Researcher: The target is a YbaB/EbfC DNA-binding family protein from Mycolicibacterium thermoresistibile, and the site is a helical surface mixing small, hydrophobic and charged side chains.

Target sequence: MTADRPVSGLPHLLGEARRFDAAMARARARLTILDDALDELGAVRGRAASPCGHAAAEVDHTGCLIGLTLTPAAARLDPGRVGDLIVETSTAAVQDLHRRRCRSVRELIAQLGVN

Starting antibody Fv: VH: QVQLQQPGAELVKPGASVKLSCKASGYDFTVYFMHWVKQRPGRGLEWIGRILPFLNAKKYNEKFKSKATLTVDKPSSTAYMQLSSLTSEDSAVYYCARDDDYYDYSDLYWGQGTTLTVSS VL: QAVVTQESALTTSPGETVTLTCRSSTGAVTTRNYANWVQEKPDHLFTGLIGGTNNRVPGVPARFSGSLIGDKAALTITGAQTEDEAIYFCALRSRGLWVFGGGTKLTVL

Structure prediction before any mutation:
């Protein structure tokens, strides 16, 4: 009788432990990517200025208007035109928000390797 | 034990490109983020970006998006950073660093740095 | 873009307790910023000390500890030693981006 090598099960168990550790590390890395993307999406803002330069708007990640700036020259415009300018500029800020959100989502998908 | 090997120095001319290397050993290179950091004297440290080898997932500091390109060679466990259109502002020490865990993020394992000199 | 601010220099004596701080221009530092503390000694010798706000890197002496104090991340050296004379950087993470502070030069006299 020879007291040789360990039973064949030990190398198998060590191999399974290494596969489990690698799978956990890959999952943690993907969670890092997702967590970063969620933080980025919550911080995104939309911004626009009117072509005439009289108005600028900023919206938060929900589309809520959080900033509106009018030049002194805008105060000399007809009130109805100022109203239209505000609506147009705010709408452009929301469109900018959508573009930035789409870019962030595309970058997330690319990082995760999902197609 | 984790080791990150970087060349000590690189001398290059303005306008050229350079590819800095970081050879990793002692761990599974594919599943941890590799970070790159720039140090100029008196200017502190600037984070350039990171790459996750098994997904080839990259994220850059906006300041460096047009300057730096991160790649890996998984068989050799080597990370690369290419710097393009070199100017004197690119003269610095460049480090690679591996973090150790998702929730314990630390740049625990630093390379010794490569001193890049951009000179006529 | 966030700016991370540290004391430019601090002086302490052997055996004393000193605290270095790290603040963000974008708001209070929280555990979600995963504050890291890194020591630089002469000839670009970088050693990680603390990750994830308060997790001491294995092999780092117990006199180093990390915490949140008010709106800032903090590195505390309890019983400073002459070999602790170095530059200490903090790094804060947000949205997968890291921002380093300017570093604190610690002098131990």
């Amino acid at each position: 009788m020879t007291a040789d090598r360990p039973v064949s099960g030990l190398p198998h168990l060590l191999g399974e432990a290494r596969r489990f550790d690698a799978a956990m590390a890959r999952a943690r890395a993907r969670l890092t990517i997702l967590d970063d993307a969620l933080d980025e999406l919550g911080a995104v803002r939309g911004r626009a200025a009117s072509p005439c330069g009289h108005a600028a708007a900023e919206v938060d990640h929900t589309g809520c208007l959080i900033g509106l700036t009018l030049t002194p020259a805008a105060a000399r415009l007809d009130p109805g035109r100022v109203g239209d300018l505000i609506v147009e500029t705010s709408t452009a800020a929301v469109q900018d928000l959508h573009r930035r959100r789409c870019r962030s989502v595309r970058e997330l998908i690319a990082q995760l390797g999902v197609n | 034990q984790v080791q990150l090997q970087q060349p000590g120095a690189e001398l290059v001319k303005p306008g050229a490109s350079v590819k800095l290397s970081c050879k990793a050993s002692g761990y599974d290179f594919t599943v941890y983020f590799m970070h790159w950091v720039k140090q100029r004297p008196g200017r502190g440290l600037e984070w350039i970006g990171r790459i996750l080898p098994f997904l080839n997932a990259k994220k850059y500091n906006e300041k460096f998006k047009s300057k730096a390109t991160l790649t890996v060679d998984k068989p050799s466990s080597t990370a690369y950073m290419q710097l393009s259109s070199l100017t004197s502002e690119d003269s610095a020490v460049y480090y690679c660093a591996r973090d150790d865990d998702y929730y314990d993020y630390s740049d625990l394992y630093w390379g010794q740095g490569t001193t890049l000199t951009v000179s006529s | 873009q966030a700016v991370v601010t540290q004391e430019s220099a601090l002086t302490t004596s052997p055996g004393e307790t000193v605290t270095l701080t790290c603040r963000s221009s974008t708001g209070a530092v929280t555990t979600r910023n995963y504050a890291n503390w890194v020591q630089e000694k002469p000839d670009h010798l970088f050693t990680g000390l603390i990750g994830g706000t308060n997790n001491r890197v294995p092999g780092v002496p117990a006199r180093f500890s990390g915490s949140l104090i008010g709106d800032k991340a903090a590195l505390t050296i309890t019983g400073a030693q002459t070999e602790d004379e170095a530059i200490y950087f903090c790094a804060l993470r947000s949205r997968g981006l890291w921002v380093f502070g300017g570093g604190t030069k610690l002098t131990v006299l």

Modeller: All structures and binding effects here are computed from modelled interfaces, not measured. Numbering is sequential along each chain. Antibody residues carry VH or VL, and all others are the target's.

Researcher: What does VH Asp101→Val do? The CDR-H3 aspartate only grazes Arg28.

Modeller: Predicted binding is improved, and this candidate becomes the incumbent. The valine packs against Arg28 and Ala29, and its backbone hydrogen-bonds to Thr32. A nonpolar side chain probably suits alanine and the arginine's hydrocarbon stem. The pose also shifts, bringing VH Tyr103 onto Asp36 while VH Arg50 trades Asp36 for Gln111.

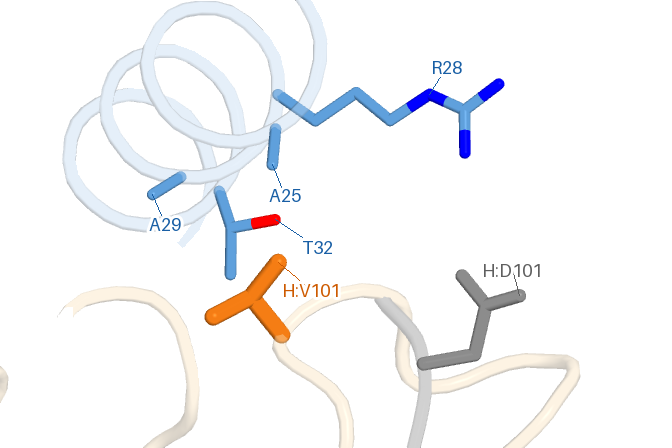
VH Asp101→Val near Arg28, Ala29 and Thr32, with the old binder overlaid on the new pose, the old side chain gray, the new orange and target residues blue. Throughout, dashed lines are the polar contacts of just the one model drawn; the text counts only contacts that most of the models share.

Researcher: And VH Thr30→Gln, where the threonine brushes Arg26?

Modeller: Predicted binding is essentially unchanged, so the incumbent stays. Glutamine makes equally faint contact, suggesting a peripheral position.

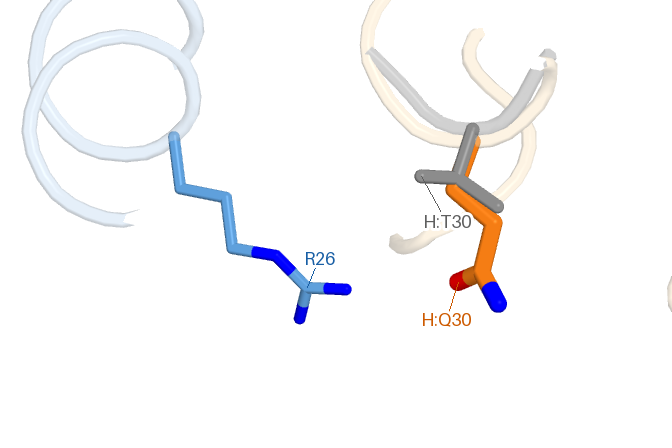
VH Thr30→Gln beside Arg26.

Researcher: VH Phe33, in CDR-H1, rests against Thr32. What about VH Phe33→Val?

Modeller: That is computed to be strongly unfavorable. No reliable pose emerges, so I can only infer that valine is too small to replace the ring.

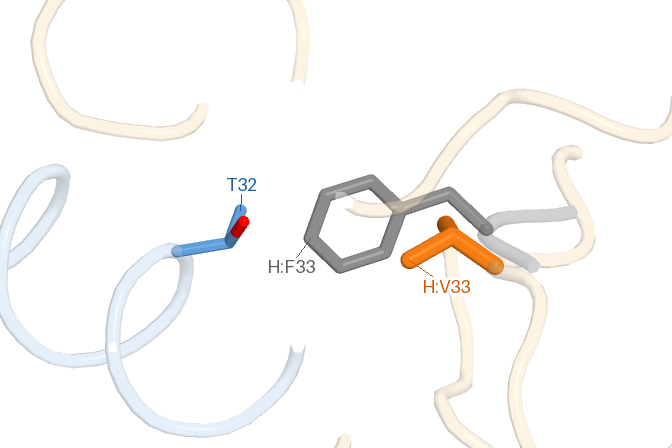
VH Phe33→Val with Thr32.

Researcher: Take VL Arg32→Leu + VL Arg93→Lys. These arginines form salt bridges with Asp35 and Asp36, respectively.

Modeller: Predicted binding is about the same, and neither mutation is kept. In a shifted pose, the leucine has no stable contact, while the lysine pairs with Asp36 and Asp39. A loss and a gain may cancel.

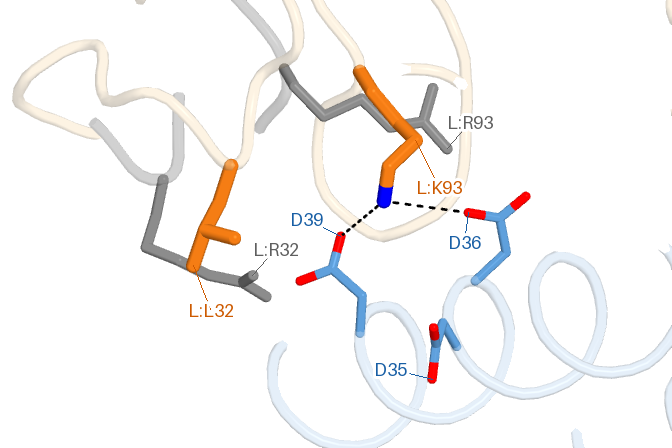
VL Arg32→Leu + VL Arg93→Lys near Asp35, Asp36 and Asp39.

Researcher: What of VH Phe33→Asn + VH Val101→Ile? The ring sits on Thr32, and the valine contacts Arg28, Ala29 and Thr32.

Modeller: Predicted binding is sharply reduced. Asparagine hydrogen-bonds to Thr32, but isoleucine only skims Arg28, and the pose moves, costing VH Tyr103 its Thr32 packing and Asp36 hydrogen bond. Either mutation could be responsible.

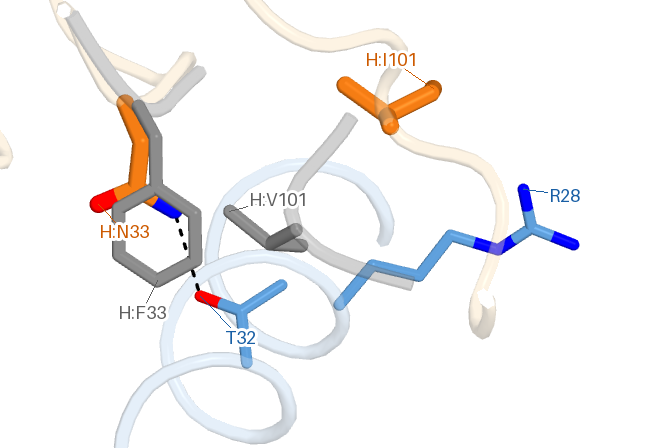
VH Phe33→Asn + VH Val101→Ile near Arg28 and Thr32, with the old binder overlaid on the new pose.

Researcher: How does VH Arg50→His fare? This CDR-H2 arginine hydrogen-bonds to Gln111.

Modeller: It is computed to be unfavorable. Histidine makes no lasting contact, and VH Val101 slips off Arg28 and Ala29 as the pose shifts. Shorter and mostly neutral, histidine probably lacks the reach and charge needed here.

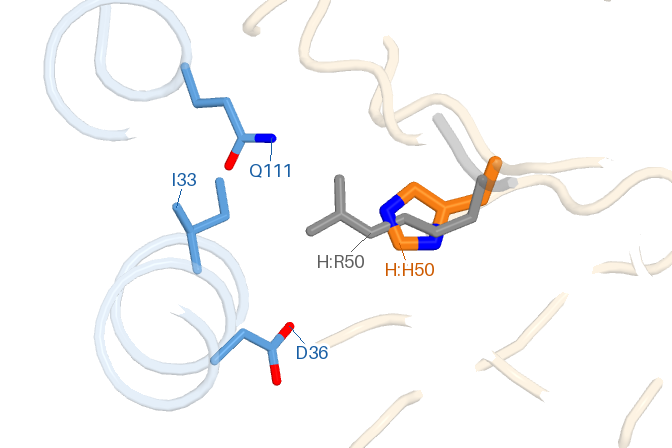
VH Arg50→His with Ile33, Asp36 and Gln111.

Researcher: And VL Tyr34→Met, whose tyrosine hardly reaches Asp35?

Modeller: Predicted binding is effectively unchanged, so the incumbent stands. Methionine has no consistent contact, and the shifted pose exchanges some VH packing contacts for others. The tyrosine seems to contribute little.

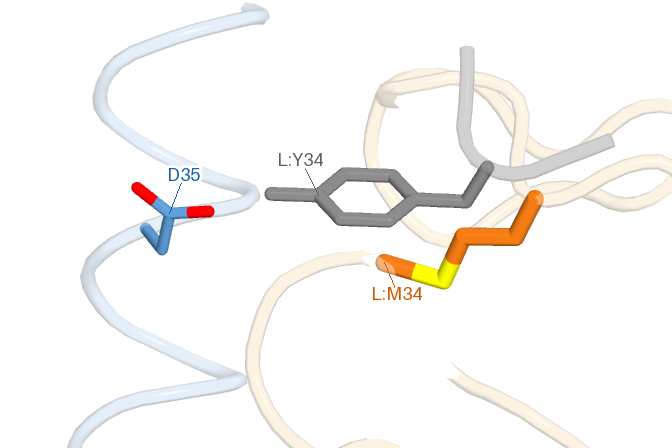
VL Tyr34→Met beside Asp35.

Researcher: VH Leu52 lightly touches Ala29 and Ile33. What does VH Leu52→Tyr give?

Modeller: The mutation is computed to be favorable and joins VH Val101 in the incumbent. Tyrosine packs on Ala29, although VH Phe54 leaves Ala29 and Arg30. Alanine's small side chain plausibly leaves room for a flat ring against the helix.

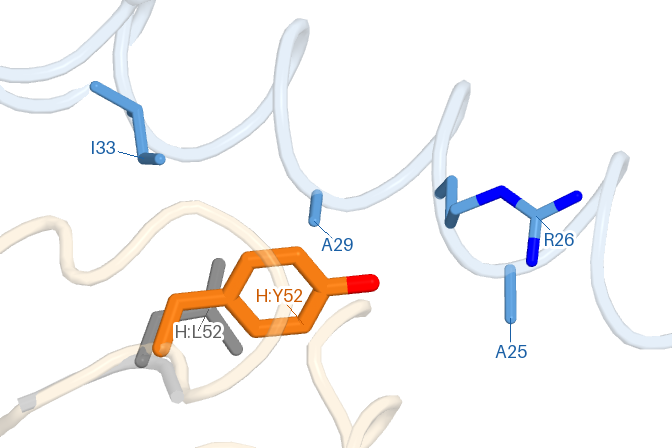
VH Leu52→Tyr with Ala25, Arg26, Ala29 and Ile33.

Researcher: What about VH Ala57→His? The alanine lies against Gln111.

Modeller: Predicted binding is greatly reduced. Histidine packs on Ile33 and hydrogen-bonds to Gln111, but VH Arg50 switches from Gln111 to Asp36, and framework residue VH Lys65 loses its salt bridge with Glu107. The added bulk may disturb its neighbors, though the contacts don't explain so large a drop.

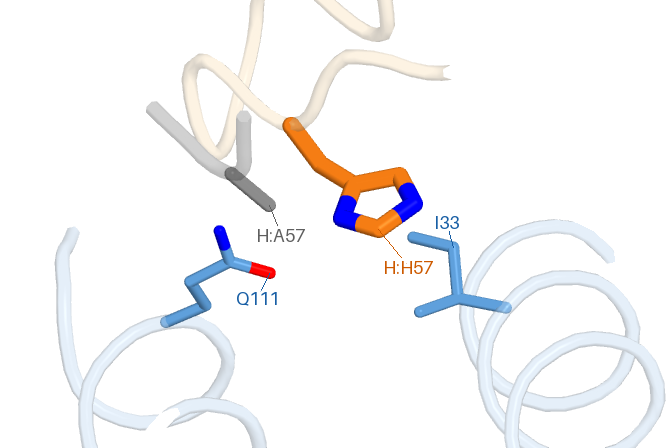
VH Ala57→His near Ile33 and Gln111.

Researcher: Consider VH Phe33→Ile, with the ring now against both Thr32 and Ile33.

Modeller: This is computed to be highly unfavorable, and the complex has no dependable pose. Hydrophobicity alone seems insufficient, so the ring's size or flatness probably matters.

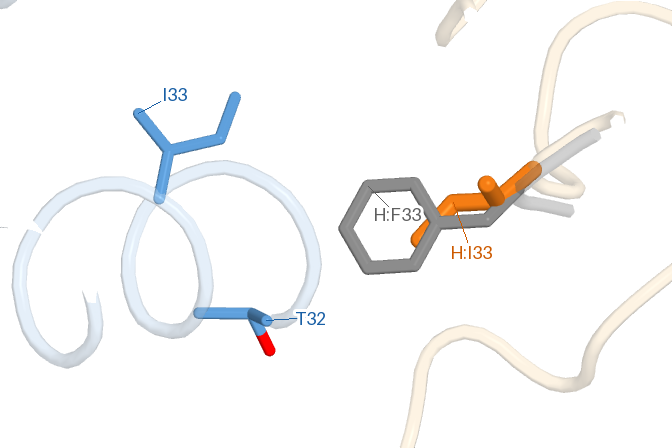
VH Phe33→Ile with Thr32 and Ile33.

Researcher: And VH Phe33→Leu + VH Tyr103→Phe? The phenylalanine covers Thr32 and Ile33, while the tyrosine packs on Thr32 and Asp36 and hydrogen-bonds to the latter.

Modeller: Predicted binding is heavily reduced, with no trustworthy pose. Losing the VH Phe33 ring could suffice, so the value of the tyrosine's hydroxyl remains unknown.

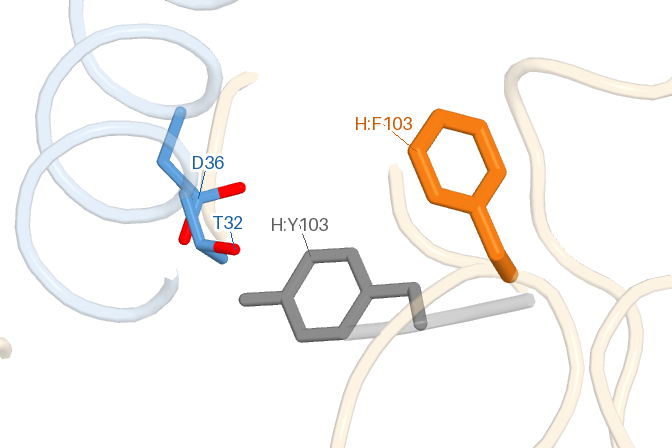
VH Tyr103→Phe near Thr32 and Asp36, with the variant overlaid on the earlier design's pose.

Researcher: How about VH Leu55→Tyr + VL Arg95→Gly? The leucine packs on Arg30. The CDR-L3 arginine touches Ala43, and its backbone hydrogen-bonds to Asp39.

Modeller: Together they are computed to be favorable, and both enter the incumbent. Tyrosine lies against Arg26 and Arg30 and hydrogen-bonds to the Arg26 backbone. Glycine keeps the Asp39 bond, which needs no side chain, and VH Arg50 regains its Asp36 salt bridge. Aromatic rings often pack well on arginines, but neither mutation can be credited separately.

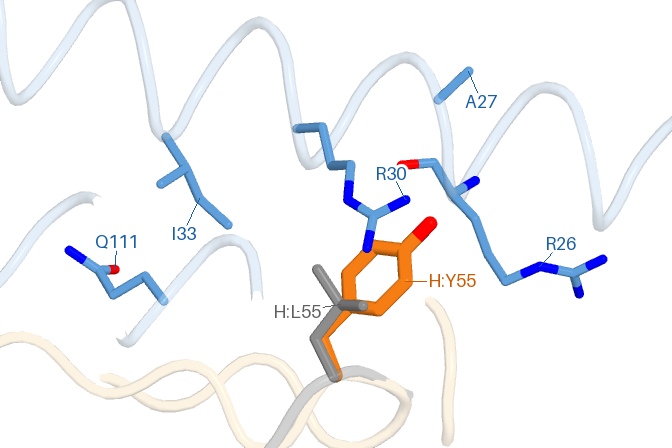
VH Leu55→Tyr with Arg26, Arg30, Ile33 and Gln111.

Researcher: What happens with VH Tyr52→Ala + VH Tyr103→Met? The former tyrosine covers Ala29, and the latter engages Thr32 and Asp36.

Modeller: Predicted binding is much reduced. Alanine scarcely meets Ile33, and methionine packs on Arg28 instead. VH Val101 loses Arg28, and VH Arg50 loses Asp36. Removing both rings likely strips useful packing, though their shares are unclear.

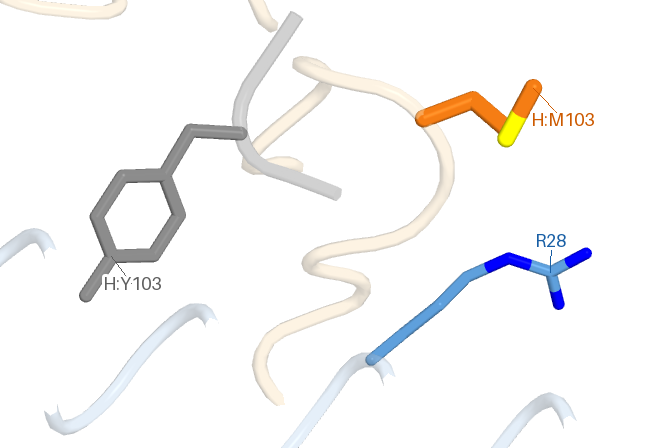
VH Tyr103→Met near Arg28, with the old binder overlaid on the new pose.

Researcher: The VL Gly96 backbone hydrogen-bonds to Asp39. What does VL Gly96→Lys do?

Modeller: It is computed to be very unfavorable. Lysine forms salt bridges with Asp35 and Asp39, but the pose shifts, separating VH Arg50 from Gln111 and VH Lys59 from Glu107. Accommodating a long side chain here may cost more than the charge pairing returns.

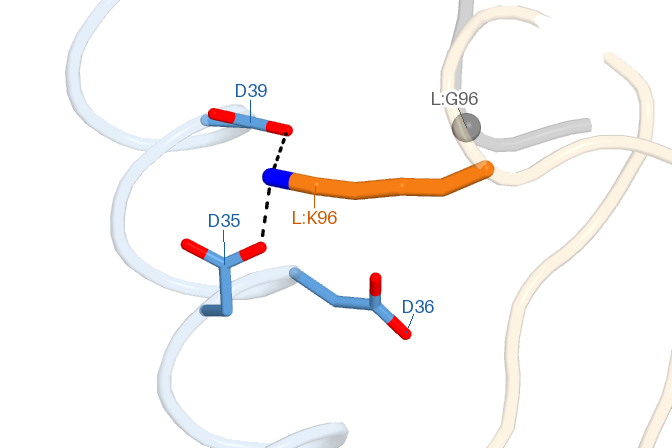
VL Gly96→Lys near Asp35, Asp36 and Asp39, with the old binder overlaid on the new pose.

Researcher: And VH Tyr52→Trp, replacing the ring on Ala29?

Modeller: Predicted binding is substantially reduced. Tryptophan spreads across Arg26, Ala29, Arg30 and Ile33, but VH Tyr55 loses its packing and hydrogen bond at Arg26, and VH Arg50 loses Asp36. The larger ring probably crowds its neighbor.

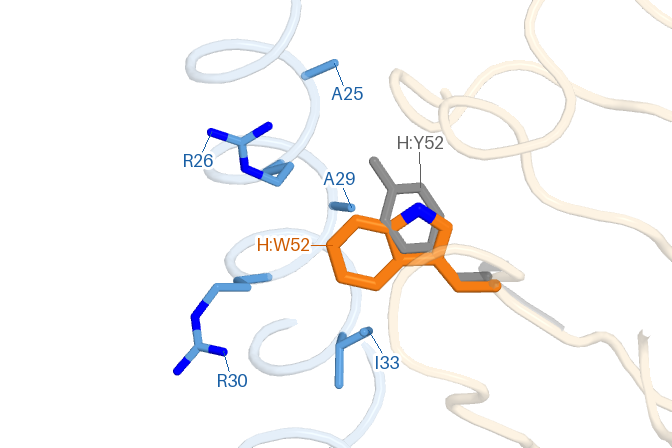
VH Tyr52→Trp with Ala25, Arg26, Ala29, Arg30 and Ile33.

Researcher: Which design is best overall?

Modeller: The one carrying VH Asp101→Val + VH Leu52→Tyr + VH Leu55→Tyr + VL Arg95→Gly. Its predicted binding is greatly improved over the start, and its modelled interface is confident.

Final Fv: VH: QVQLQQPGAELVKPGASVKLSCKASGYDFTVYFMHWVKQRPGRGLEWIGRIYPFYNAKKYNEKFKSKATLTVDKPSSTAYMQLSSLTSEDSAVYYCARDDVYYDYSDLYWGQGTTLTVSS VL: QAVVTQESALTTSPGETVTLTCRSSTGAVTTRNYANWVQEKPDHLFTGLIGGTNNRVPGVPARFSGSLIGDKAALTITGAQTEDEAIYFCALRSGGLWVFGGGTKLTVL

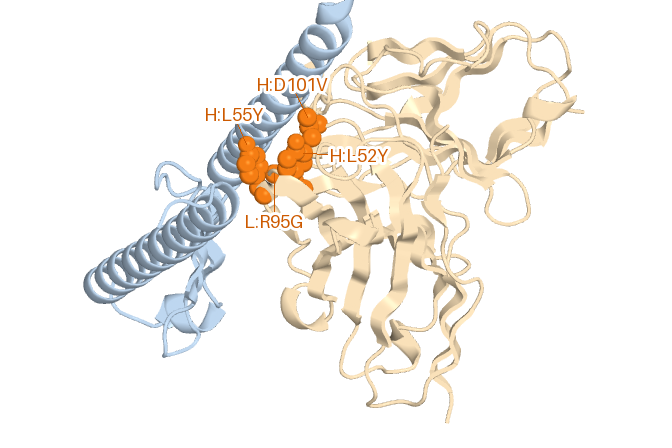
The final complex, with the target pale blue, the binder pale orange and side chains that differ from the start as orange spheres.

Researcher: So what does this target want from a binder?

Modeller: The predictions favor well-fitted packing from Arg26 to Ile33: phenylalanine at VH 33, valine at VH 101, and tyrosine at VH 52. Tyrosines at VH 55 and VH 103 add packing and hydrogen bonds, though neither is changed in isolation.

The acidic residues are met by positive side chains. VH Arg50 bridges Asp36 and also bonds to Gln111, VL Arg93 serves Asp35, Asp36 and Asp39, and VH Lys59 pairs with Glu40 and Glu107. Glycines at VL 95 and VL 96 hold Asp39 through their backbones.

The predictions argue against losing the VH Phe33 ring, shortening VH Arg50 to histidine, or adding bulk as in VH Trp52, VH His57 and VL Lys96. Those bulkier residues all make new contacts yet reduce predicted binding, so a contact has to be weighed against what it displaces.